# Fitting a nanobody to an ACT domain

The surface this nanobody covers on its target, an ACT domain-containing protein, is mostly beta strands, with a helix and some loops alongside. It mixes hydrophobic side chains with charged ones, chiefly arginines and glutamates.

Target sequence: MSAEDGKRRLFLLRAPDEPDALPRVLNVVALLQARIRRIEAEPVGDGLSIRLEIEDAGEDKAEALARRLEASPFVRRLAFGWQGGLSPAN

Starting nanobody: QVQLQESGGGLVQPGGSLRLSCAASGFTISDYPMSWVRQAPGEGREWVSTIMDDEYVPYYADSVKGRFTIARDNVKNTLYLLMDSLKSDDTAVYYCARQRENSVLKFYWGQGTQVTVSS

All structures and binding effects here are computed, and nothing is measured. Numbering is sequential along each chain, with no antibody scheme. Every edit is made to the binder, always on the best design so far.

## CDR3 by the helix and strands

Problem: The binder's S103 only grazes target E63. Does S103->H leave predicted binding unchanged?

Solution: Yes, about unchanged, so serine stays. Histidine finds no steady contact, which suggests that this position contributes little.

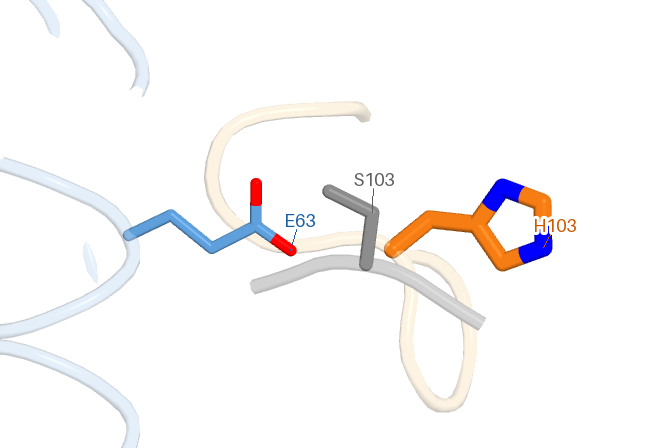
S103->H near target E63, with the old side chain gray, the new one orange and the target blue. Only one of the repeated predictions is pictured each time, with dashes for its possible hydrogen bonds; only those that persist from model to model count as bonds in the text.

Problem: The binder's F107 rests against target F80 and W82. Is F107->Y predicted to be affinity-enhancing, affinity-reducing or neutral?

Solution: Neutral, and the edit is dropped. Tyrosine keeps touching W82 and trades packing against F80 for a hydrogen bond to its backbone, apparently an even exchange.

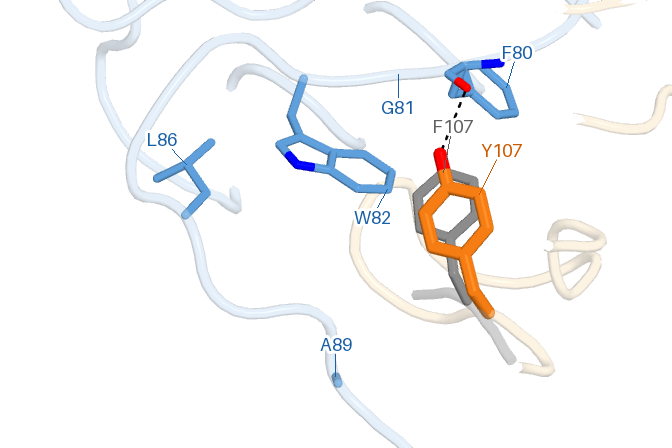
F107->Y beside target F80, G81 and W82.

## CDR2 and the arginines

Problem: The binder's V57 touches target V44, and its backbone hydrogen-bonds to target R14. Is the V57->T variant expected to bind less well than the best design so far?

Solution: No, about as well, and valine stays. Threonine loses the V44 contact but keeps the backbone bond, which may be what matters here.

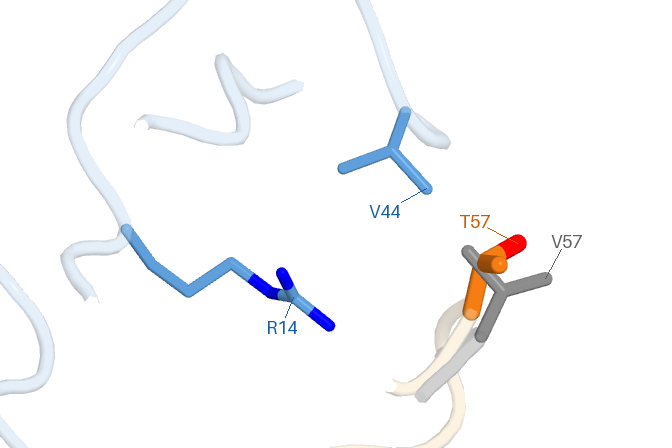
V57->T with target R14 and V44.

Problem: The binder's D53 lies against target R77 and forms a salt bridge with it. Does D53->W impair predicted binding?

Solution: Yes, so aspartate stays. Tryptophan still touches R77 but cannot pair with its charge, the likely cause of the decline. Binder W47 also loses contact with target L12.

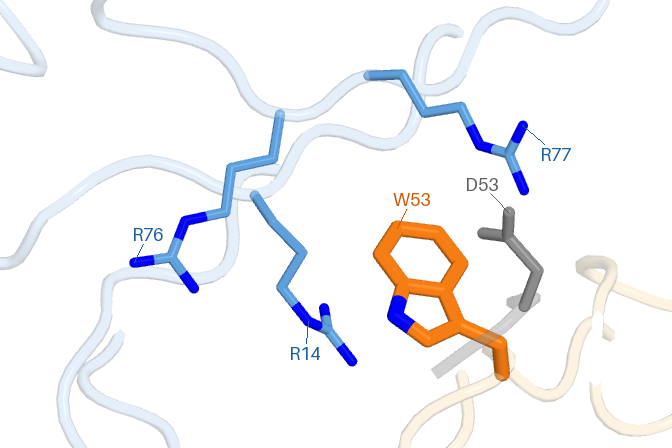
D53->W with target R14, R76 and R77.

Problem: The binder's Y56 sits against target V44 and G45. If the best design so far acquires Y56->W, which way does modelled binding move?

Solution: Probably nowhere, and tyrosine stays. Tryptophan touches target R14 and V44, so either aromatic side chain seems to serve.

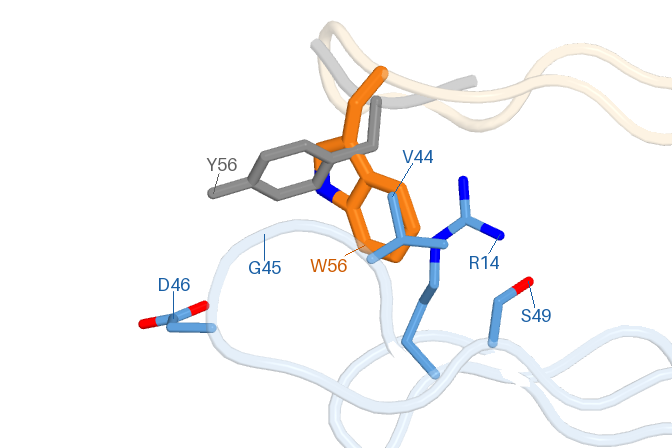
Y56->W near target R14, V44 and G45.

## CDR3 along the helix

Problem: The binder's V104 contacts target E63 and A66 on the helix and F80 on a strand. Should V104->P count as a predicted gain of binding?

Solution: Yes, and the edit is carried forward. Proline nestles against target A66, R67 and F80, while binder W47 gains contact with target G81. Proline's ring restricts the backbone, so it may hold the loop in a shape that suits this surface.

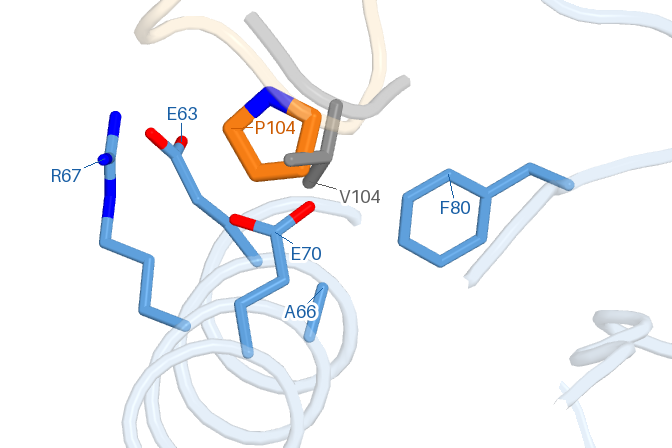
V104->P among target E63, A66, R67 and F80.

Problem: The binder's N102 just brushes target R67. Does N102->D leave computed binding where it is?

Solution: Yes, and asparagine stays. The aspartate's backbone hydrogen-bonds to R67, but no salt bridge appears, which may be why the added charge brings no benefit.

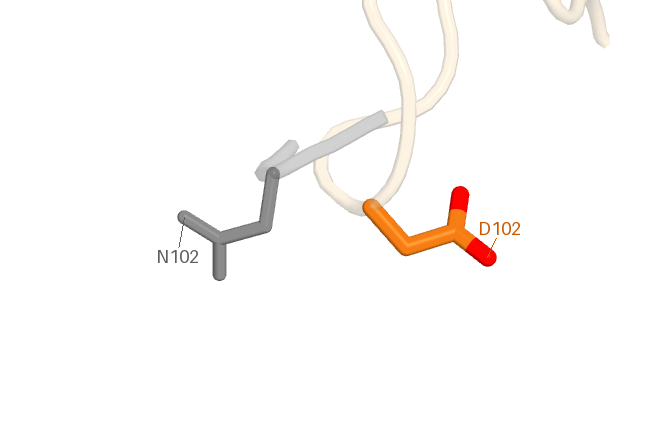
N102->D, with no target residue close enough to draw.

## CDR2 and CDR1

Problem: The binder's M52 reaches across target R14, R77, L78 and A79. Does the prediction class M52->Q as affinity-enhancing, affinity-reducing or neutral?

Solution: Strongly affinity-reducing, so methionine stays. Glutamine hydrogen-bonds to the backbone of target L12 but gives up methionine's packing. Similar length is apparently not enough when the side chain ends in a polar amide.

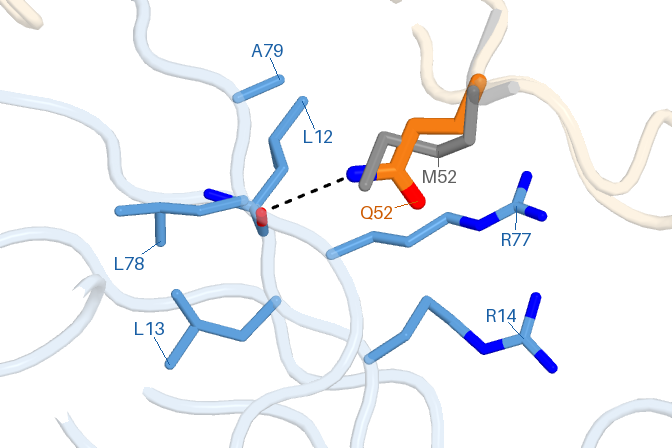
M52->Q with target L12, R14, R77, L78 and A79.

Problem: The binder's T50 leans on target L12. Is the T50->S variant predicted to bind less well than the best design so far?

Solution: No, about as well, and threonine stays. Serine hardly reaches L12. Elsewhere, binder D54 and E55 gain salt bridges to target R76 and R14, respectively, while binder Y56 loses its packing. Either threonine's methyl group matters little or these shifts cancel out.

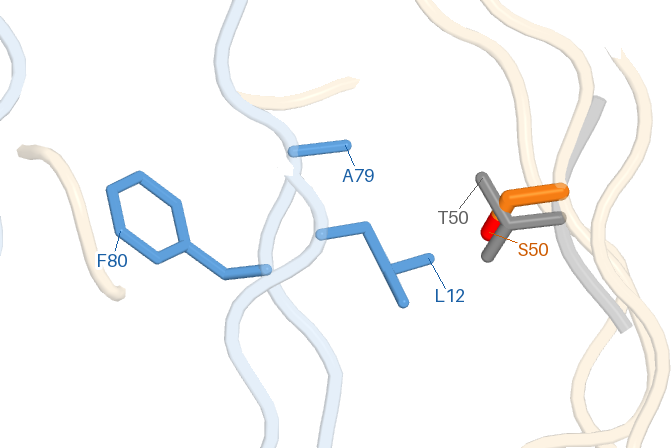
T50->S near target L12, A79 and F80.

Problem: The binder's I29, in CDR1, makes no steady contact with the target. Does I29->L impair modelled binding?

Solution: No, it improves it, and the edit joins V104->P in the best design so far. Leucine has no steady contact either, and binder W47 loses a backbone hydrogen bond to target W82. The contacts do not explain this gain.

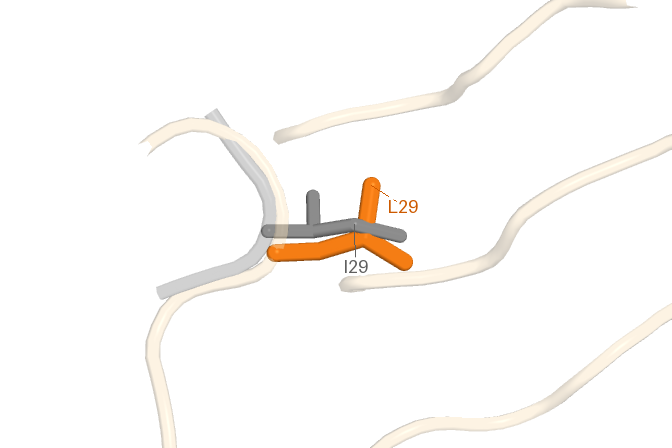
I29->L, with no target residue near enough to show.

Problem: Back in CDR2, the binder's M52 still spans target R14, R77, L78 and A79. With M52->T, which way is binding expected to move?

Solution: Downward, most likely, so the edit is dropped. Threonine reaches only R14. Binder Y56 also loses its packing, and binder V57 its backbone bond to R14. Together with the glutamine variant, this suggests that the site needs both reach and nonpolar character.

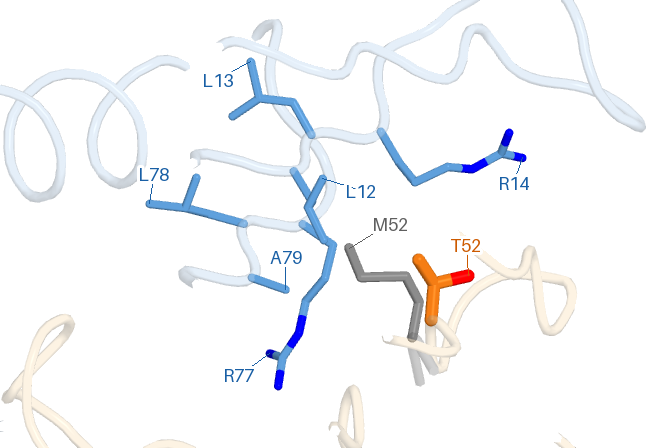
M52->T with target R14, R77, L78 and A79.

## Across the target's strands

Problem: The binder's L105, in CDR3, touches target A62, E63 and F80. Should L105->Y be considered a predicted gain-of-binding variant?

Solution: Yes, and it becomes the best design so far. Tyrosine contacts target R9, F11, A62, F80, W82 and P88, and hydrogen-bonds to the backbone of target L10 and G81. Its ring probably fills an aromatic pocket while its hydroxyl anchors it in a way leucine cannot.

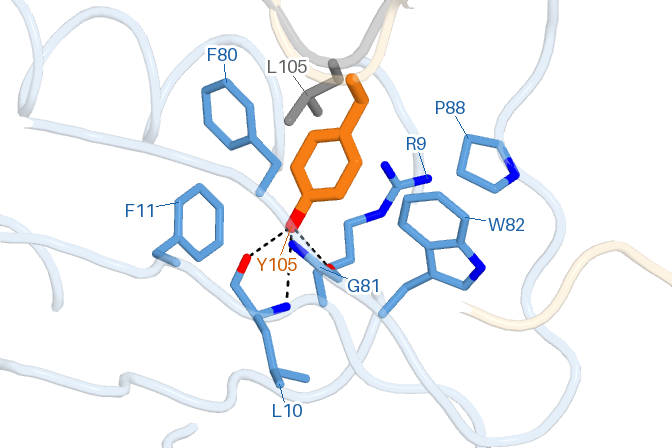
L105->Y among target R9, F11, F80, W82 and P88.

Problem: The binder's Y59, in CDR2, lies against target L12, R14 and R51, and hydrogen-bonds to target R14, S49 and the L13 backbone. Does Y59->L leave predicted binding unchanged?

Solution: No, it falls sharply, and tyrosine stays. Leucine still touches L12 and R51 but loses the R14 packing and the hydrogen bonds. Binder D54 also loses its salt bridge to target R77. Hydrophobic contact alone seems insufficient here.

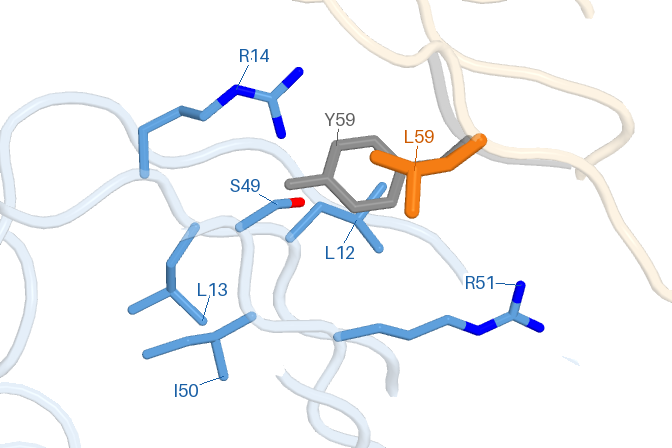
Y59->L with target L12, L13, R14, S49 and R51.

Problem: The binder's T50 still rests on target L12. Is T50->F expected to enhance affinity, reduce it or be neutral?

Solution: It greatly reduces predicted affinity, so threonine stays. Phenylalanine touches target L12 and A79, but its neighbours pay: binder W47 leaves L12, binder D53 loses packing against target R77, and binder Y59 loses its bond to target L13. Since serine is tolerated, crowding by the large ring is the likely problem.

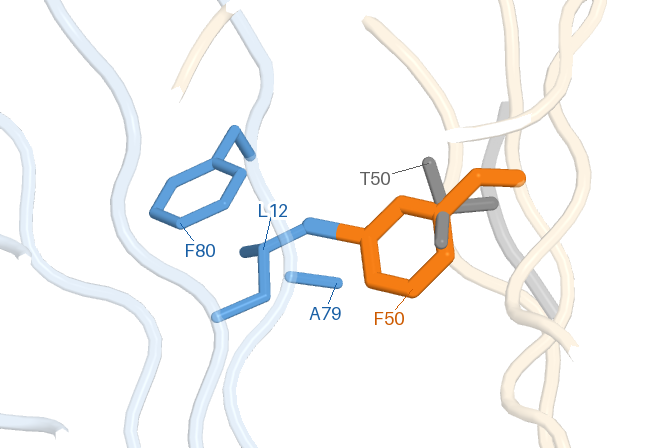
T50->F beside target L12, A79 and F80.

Problem: The binder's Y105 sits among target R9, F11, A62, F80, W82 and P88, bonded to the backbone of target L10 and G81. Is the Y105->N variant computed to bind less well than the best design so far?

Solution: Yes, far less well, and tyrosine stays. Asparagine touches only target E59, and the salt bridge from binder D54 to target R77 disappears. A short polar side chain probably can neither fill the pocket nor reach its backbone partners.

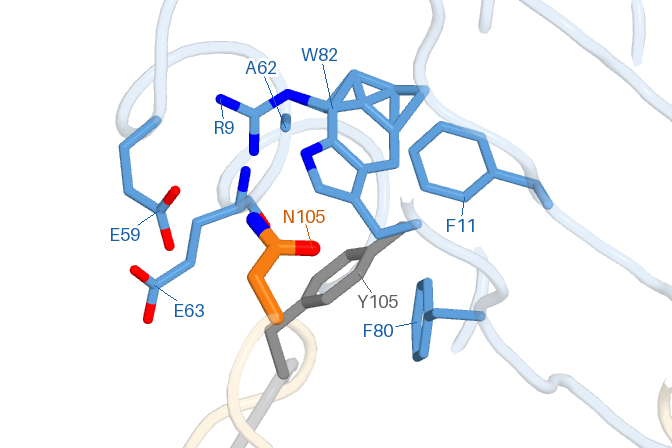
Y105->N with target F11, E59, A62, F80 and W82.

Problem: The binder's P33, in CDR1, contacts target A79. Does P33->M impair predicted binding?

Solution: No, it is left about the same, and proline stays. Methionine keeps A79 and adds target R77, while binder M52 gains target L12 and L13 but loses L78. The extra contacts seem to rearrange this patch without improving it.

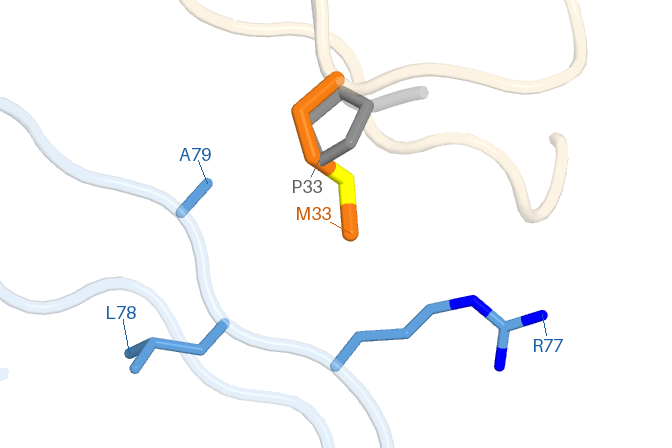
P33->M near target R77, L78 and A79.

## The whole interface

The best design overall is I29->L/V104->P/L105->Y. It is predicted to bind far better than the starting nanobody, and its interface is modelled with confidence.

Final sequence: QVQLQESGGGLVQPGGSLRLSCAASGFTLSDYPMSWVRQAPGEGREWVSTIMDDEYVPYYADSVKGRFTIARDNVKNTLYLLMDSLKSDDTAVYYCARQRENSPYKFYWGQGTQVTVSS

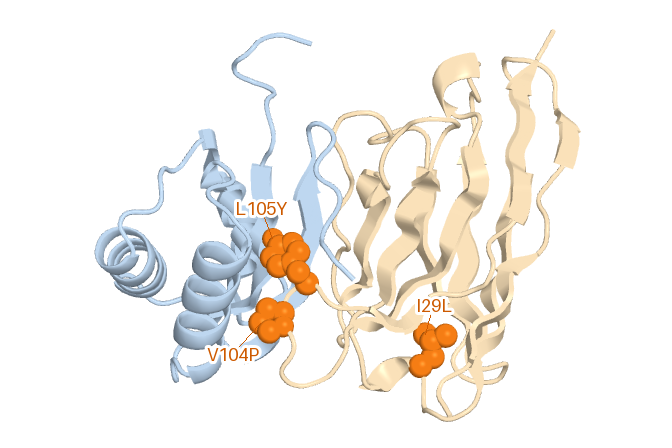
The final complex, with the target pale blue, the binder pale orange and the side chains of I29->L/V104->P/L105->Y as orange spheres.

So what does this target want from a binder? In CDR3, the predictions favor tyrosine at 105, fitting among target F11, F80 and W82 while bonding to the target backbone, and proline at 104 against the helix. They also favor leucine at binder position 29, for reasons the contacts do not reveal.

In CDR2, they favor a long nonpolar side chain such as methionine at 52, an aspartate at 53 to pair with target R77, a tyrosine at 59 that both packs and hydrogen-bonds, and something small at 50. Binder positions 33, 56, 57, 102, 103 and 107 each tolerate the one alternative tried, without a clear gain.

The predictions argue against a bulky ring at binder position 50, polar replacements at 52, trading the charge at 53 for bulk, and swapping the tyrosine at 59 or 105 for a side chain that offers only packing or only polarity.